The target was 4-oxalocrotonate tautomerase from Burkholderiales.

Target sequence: MPYLEILASPAPAARKRTAVQALTRSLVEHFGVSPQTVTVFFVATREDDYAHAGQLGETTVGQRVFAKLHAYPRHLTQRRAVVAAMTPVLAACFCTSPANVAIYFLDRARDEVAHGGTLVCDEPLTCPVTP

Starting binder: QNSYEFYKKLTKEELEEQFEFLADLYALYQKSGYISKSNLEWVAEQLFYLFEEMMEVGSEEQMEKMYEKLLKKGMSEEEIEKMFEELYKKYKKF

A model of the two together, with the target as the first chain:
């Protein structure tokens, strides 16, 4: 299930390809998910798609990167590890400092996710719950 | 999937840009207290494959630029020399 939305300025495909690999490895290692369950969206933002402190566009602080991580709840130690692993990847991918990376954890209940027309809470329990 | 095959498709300029990105990532991972050895090794491996392709198509001038970029990213001369030594060992087996 883990699903990343990354709102940031455009970046070359080669950097995004490597970033996806590193981000997926982080979730596999620290969230204990299968790589097959990890989805990443890059949502390219133009300068006029972003505002901060009431000011439209990127300012003196440089490019901002916002990542929304939708996942089932995890322990604080797992979140710390994911933050430490993902922040440098996102900063390097978008040529900005780690200080400009924000990661939001959106904890999803099993009745908030559906695959192929079926809610996760309605799926058979044939394996341990992971993603 | 196959990083080596992917890097072969890049232009010289794209290879340089990708190298700088991986060098940045390596330096940041090295300084973090939370990055596993496995993830650091994986980045080093990507640098290795990328450098291997640059050696095949690159010039002395490009290799000097890469060295300077690694220093700029905060890698010590010892770390850079160790990385190049590993590449030379692999290249000399050829």
């Amino acid at each position: 299930m883990p699903y990343l939305e990354i709102l940031a300025s455009p970046a070359p495909a080669a950097r995004k390809r490597t970033a996806v690999q590193a981000l997926t490895r982080s979730l596999v290692e620290h969230f204990g998910v299968s790589p097959q369950t990890v989805t990443v969206f890059f949502v390219a933002t133009r300068e006029d798609d972003y505002a901060h402190a009431g000011q439209l566009g990127e300012t003196t602080v440089g490019q901002r990167v916002f990542a929304k991580l939708h996942a089932y709840p995890r322990h604080l130690t797992q979140r710390r590890a994911v933050v430490a692993a993902m922040t440098p990847v996102l900063a390097a991918c978008f040529c900005t400092s780690p200080a400009n990376v924000a990661i939001y954890f959106l904890d999803r209940a099993r009745d908030e996710v559906a695959h192929g027309g079926t809610l996760v809470c309605d799926e058979p329990l044939t394996c341990p719950v992971t993603p | 999937q196959n990083s080596y095959e992917f890097y072969k498709k890049l232009t010289k300029e794209e290879l340089e840009e990708q190298f700088e990105f991986l060098a940045d990532l390596y330096a940041l991972y090295q300084k973090s207290g939370y990055i596993s050895k496995s993830n650091l090794e994986w980045v080093a491996e990507q640098l290795f494959y990328l450098f291997e392709e640059m050696m095949e198509v690159g010039s002395e001038e490009q290799m000097e630029k890469m060295y300077e970029k690694l220093l700029k990213k905060g890698m010590s001369e010892e770390e850079i020399e160790k990385m190049f030594e590993e590449l030379y060992k692999k290249y000399k087996k050829f």

All structures and changes in binding described here were predicted by computer, not measured in the lab.

The first variant carried Y29→Q, in the binder's second helix, and was predicted to bind more weakly than the starting design. The tyrosine had hydrogen-bonded to the backbone of target A85 and rested against P88 and V89. With glutamine, no reliable binding arrangement emerged. Glutamine can also hydrogen-bond, so the missing ingredient was probably the ring's reach and broad surface. The starting design remained the incumbent.

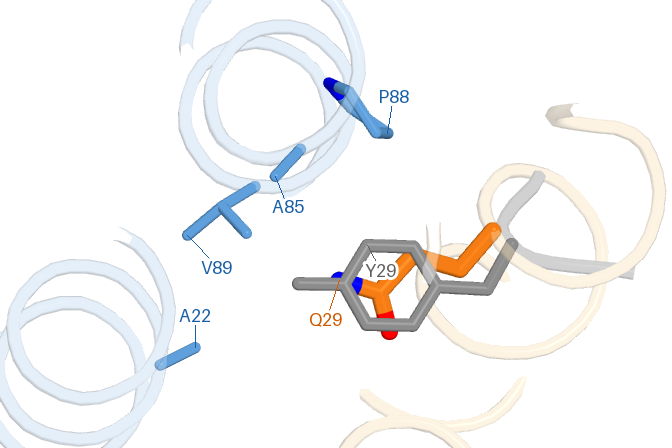
Y29→Q near target A22, A85, P88 and V89, with the old side chain in gray, the new one in orange and target residues in blue. Only one of the repeated predictions is pictured each time, with dashes for its possible hydrogen bonds; the description keeps to bonds found in a majority of the models.

E17→D in the second helix came together with N39→M in the third, and the predicted effect was strongly positive. The glutamate had made no lasting contact, whereas the shorter aspartate formed a salt bridge with target R15. Methionine gave up the asparagine's hydrogen bonds to target R25 and E29 and lay against R25, whose long side chain offers a nonpolar surface.

Elsewhere, binder F21, L28 and Y29 gained contacts with target A19, P98 and A85, respectively, while Y29 left V89 and binder S38 lost its hydrogen bond to R25. Neither substitution could be credited alone, and both were carried into the new incumbent.

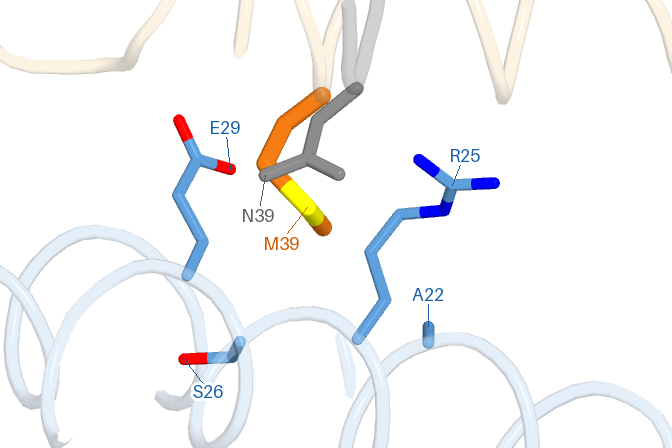
N39→M beside target A22, R25, S26 and E29.

With S3→N, in the first helix, predicted binding was essentially unchanged. Serine had only grazed target R17, and asparagine hydrogen-bonded to target Q21 instead. An exposed hydrogen bond often adds little, because it replaces bonds to water. The incumbent was kept.

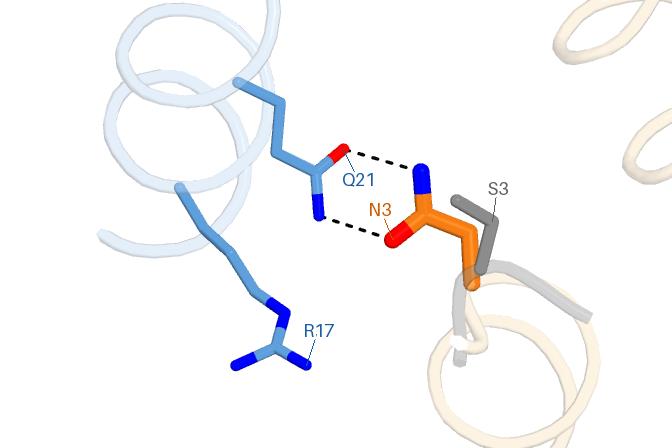
S3→N near target R17 and Q21.

Combining Q18→E in the second helix with W42→M in the third was expected to reduce affinity. Glutamate kept the glutamine's contact with target A14 and its hydrogen bond to T18, but its backbone partner changed from A14 to R15. Methionine still touched target Q21 and A22 but lacked the tryptophan's contact with R25.

Binder S3, S38 and M39 picked up contacts, while F21 and L28 lost target A19 and P98. Removing the aromatic ring may have been costly, though the added charge could also have been responsible. Neither substitution was kept.

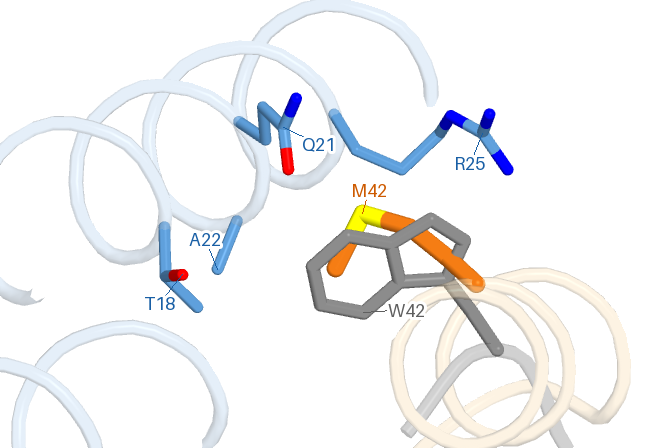
W42→M beside target T18, Q21, A22 and R25.

N2→D, near the binder's N terminus, had a roughly neutral predicted effect. Asparagine had brushed target R17, and aspartate made no persistent contact despite its complementary charge. This loop position seemed too peripheral to matter, and the incumbent stayed.

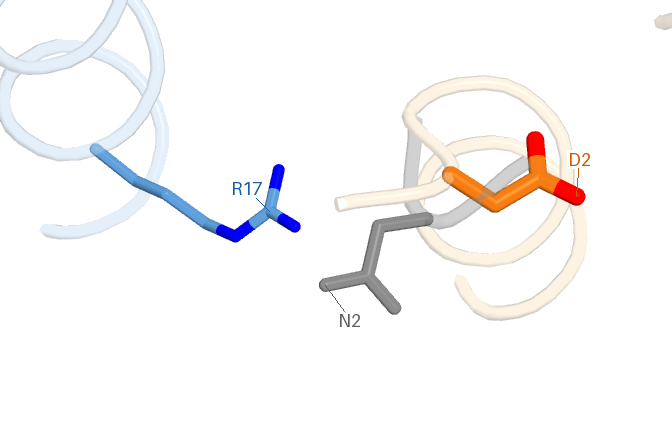
N2→D near target R17.

A variant with F21→M and L25→D, both in the second helix, was predicted to bind much more weakly. The phenylalanine had nestled among target R15, T18, A19, A92 and C93, and the leucine had covered P88 and V89. The variant could not be placed on the target with confidence and was discarded. Losing a ring and putting a charge against nonpolar residues were both plausible causes.

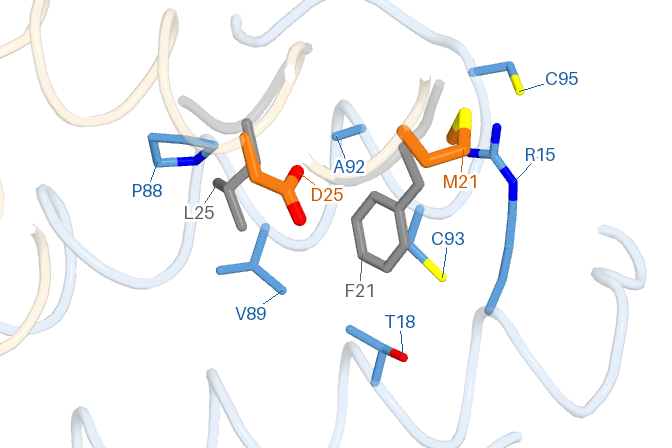
F21→M and L25→D laid onto the earlier design's pose, with target R15, T18, P88, V89, A92, C93 and C95.

For D17→Y with M39→I, the predicted effect was strongly negative, and the incumbent stood. No dependable pose was found. Tyrosine could not reproduce the aspartate's salt bridge to target R15, and isoleucine, which branches close to the backbone, may have fitted against target R25 less well than flexible methionine. Their separate costs were unknown.

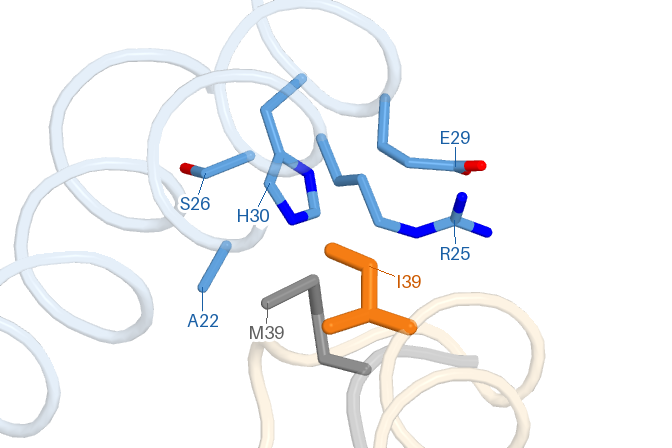
M39→I beside target A22, R25, S26, E29 and H30.

On its own, L22→S in the second helix was expected to reduce affinity and was not kept. Leucine had made only glancing contact with target T18, serine made no stable contact, and binder I35 gained one with target A84. These small changes did not explain the result, though the leucine may have supported the binder's own fold.

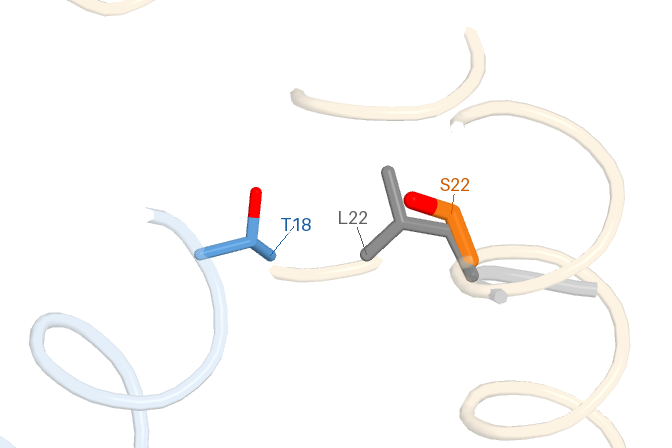
L22→S near target T18.

The Y34→P variant was predicted to bind far more weakly and was dropped. Tyrosine, in the loop between the second and third helices, had leaned on target A84, and with proline the complex became uncertain. Proline restricts the backbone, so it may have distorted a loop that also presented binder I35 and S36 to the target.

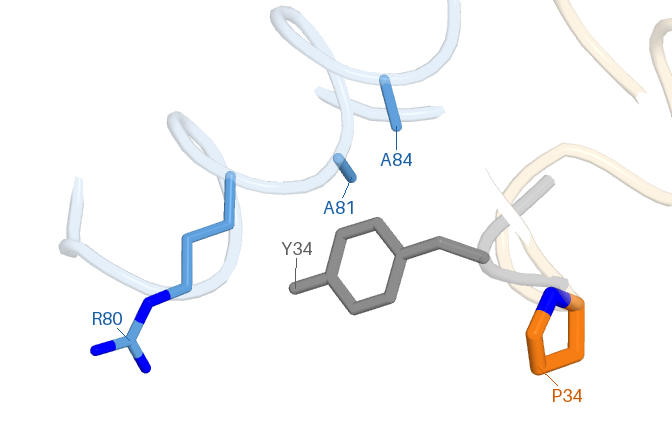
Y34→P laid onto the earlier design's pose, with target R80, A81 and A84.

W42→F was expected to enhance affinity. Phenylalanine retained the tryptophan's contacts with target Q21, A22 and R25 and added T18. Binder Q18 gained a hydrogen bond to the backbone of target R15, S38 regained its bond to R25, and M39 reached S26. The smaller ring may have let the helices settle together while preserving a flat face that methionine had lacked. This variant became the incumbent.

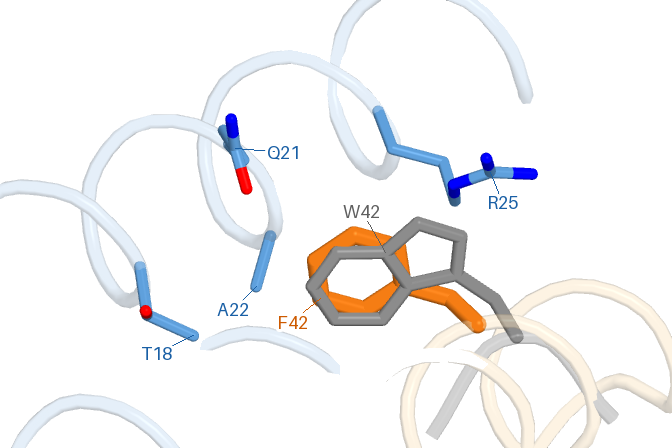
W42→F beside target T18, Q21, A22 and R25.

Shortening a side chain with Q18→N had a negative predicted effect. Asparagine kept the hydrogen bond to target T18 but lost the glutamine's contact with A14 and its bond to the R15 backbone. Binder L22 gained contact with T18, but L28, M39 and F42 lost target P98, A22 and T18, respectively. The amide apparently needed the longer reach, and Q18 was retained.

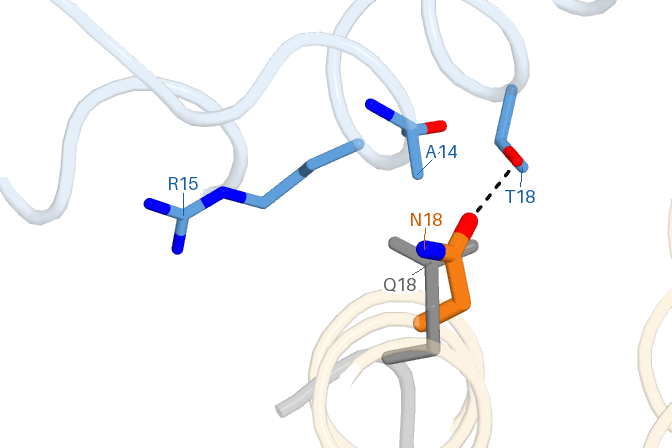
Q18→N beside target A14, R15 and T18.

F21→W together with L25→K was expected to reduce affinity sharply, and no trustworthy complex was obtained. Tryptophan may have crowded the phenylalanine's site between target T18 and A92, while lysine brought a charge to the leucine's place on P88 and V89. Either could have been enough, and the incumbent was unchanged.

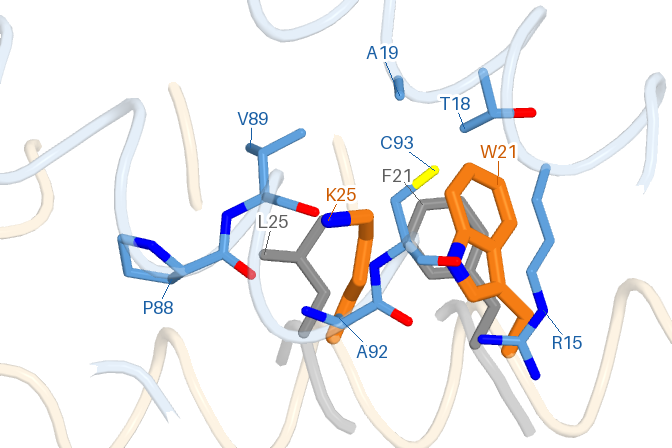
F21→W and L25→K laid onto the earlier design's pose, with target R15, T18, A19, P88, V89, A92 and C93.

The M39→L variant was predicted to bind more weakly. In the incumbent, methionine touched target A22, R25, S26 and A85. Leucine kept only R25 and A85, and binder I35 also lost hold of A85. Hydrophobicity alone was evidently insufficient, and a long, unbranched chain seemed to fit best, consistent with the earlier isoleucine variant. M39 stayed.

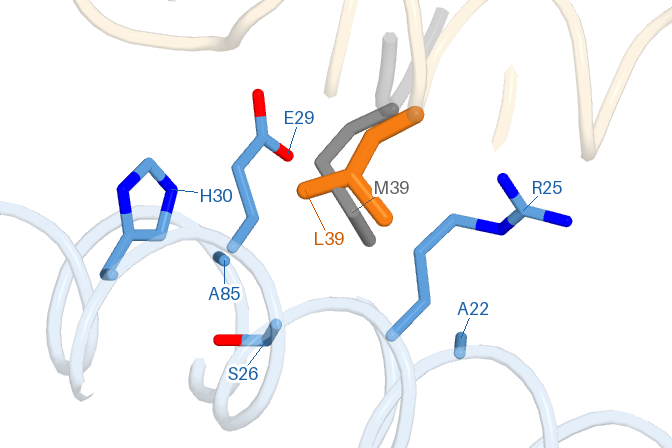
M39→L beside target A22, R25, S26, E29, H30 and A85.

Pairing D17→E with L25→E gave a strongly negative predicted effect, and both were rejected. With no credible pose, neither the salt bridge to target R15 nor the contacts with P88 and V89 could be confirmed. The starting design had docked with glutamate at 17, so suspicion fell more on the charge at 25, although that substitution was never tested alone.

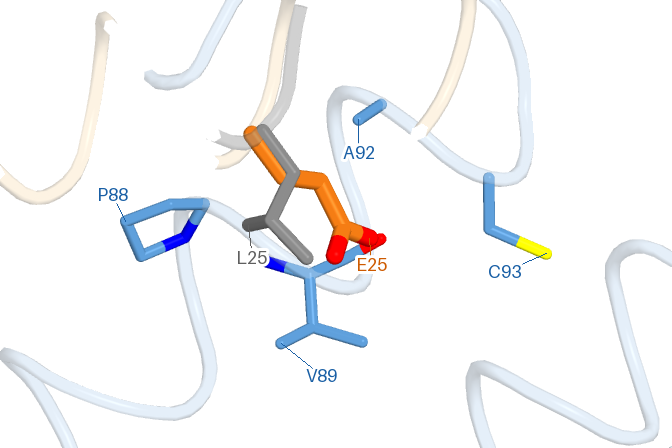
L25→E laid onto the earlier design's pose, with target P88, V89, A92 and C93.

A variant carrying Q30→I in the second helix and A44→L in the third was predicted to bind more tightly. Neither position held a steady contact with the target before or after, so contacts did not explain the gain. The more hydrophobic side chains might have steadied the binder's own helices. Both were carried into the new incumbent.

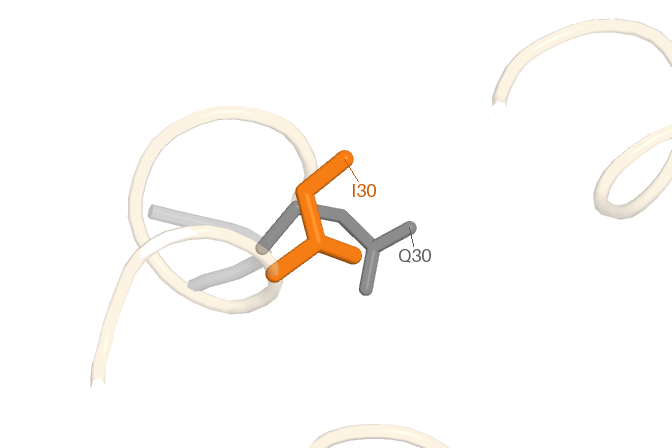
Q30→I, with no target residue close enough to be drawn.

L10→F, in the loop after the first helix, was combined with D17→Q, and the pair was expected to reduce affinity greatly. Phenylalanine made fuller contact with target A14 than leucine had, but neutral glutamine lost the salt bridge to R15. Binder Q18 shifted its backbone partner from target R15 to A14, F21 lost A19, and the S38 backbone lost its bond to R25. The missing salt bridge was a likely cause, though not an isolated one. The incumbent was retained.

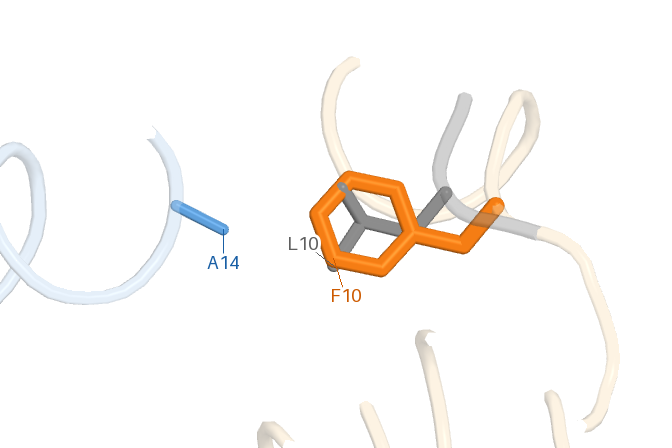
L10→F beside target A14.

For Y7→W in the first helix with S36→N in the loop before the third, the predicted effect was negative. Tryptophan, like tyrosine, only skimmed target T18. Asparagine exchanged the serine's hydrogen bond to target E29 for one to H30. Binder Q18 again bonded to the backbone of target A14 rather than R15, while losing its close fit against A14, and binder I35 lost A85. Either larger side chain may have nudged the binder out of place, and neither was kept.

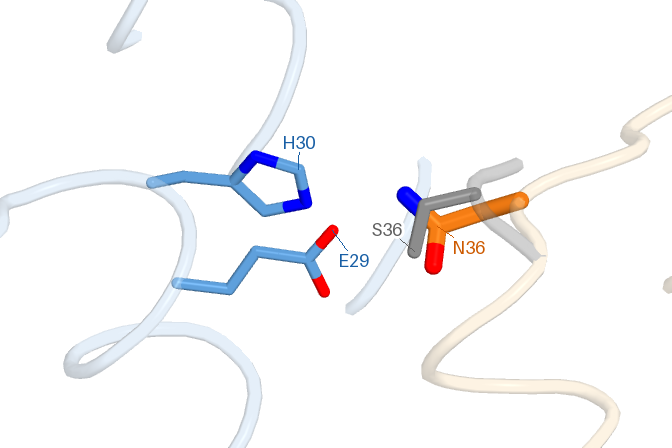
S36→N beside target E29 and H30.

The best design overall carried E17→D, Q30→I, N39→M, W42→F and A44→L. It had a confidently modelled interface and was predicted to bind far more tightly than the starting design.

Final binder: QNSYEFYKKLTKEELEDQFEFLADLYALYIKSGYISKSMLEFVLEQLFYLFEEMMEVGSEEQMEKMYEKLLKKGMSEEEIEKMFEELYKKYKKF

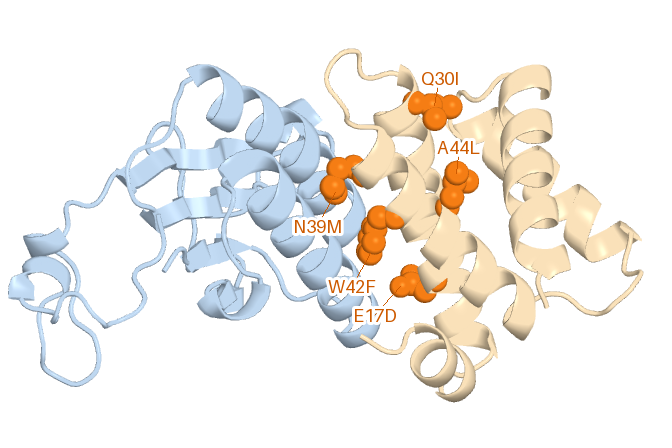
The whole final complex, with the target in pale blue, the binder in pale orange and the side chains that differ from the start as orange spheres.

For this target, the predictions favored a nonpolar center. Binder F21 sat between target T18 and A92, while L25, L28 and Y29 covered the patch formed by target A85, P88, V89 and P98. Against the target helix bearing A22 and R25, they favored flexible methionine at binder position 39 and a compact aromatic ring at 42. Binder F6 and I35 added contacts with target A14 and A85, respectively, and the hydrophobic pair I30 and L44 appeared to help indirectly.

Around that center, the preferred polar groups were a short acid at binder position 17 for target R15, glutamine at 18 for T18 and the R15 backbone, and serines at 36 and 38 for E29 and R25. The predictions argued against glutamine at 29, proline at 34, serine at 22, asparagine at 18 and leucine at 39. With less certainty, because those substitutions came in pairs, they also disfavored charge at 25, replacing F21 and removing the acid at 17.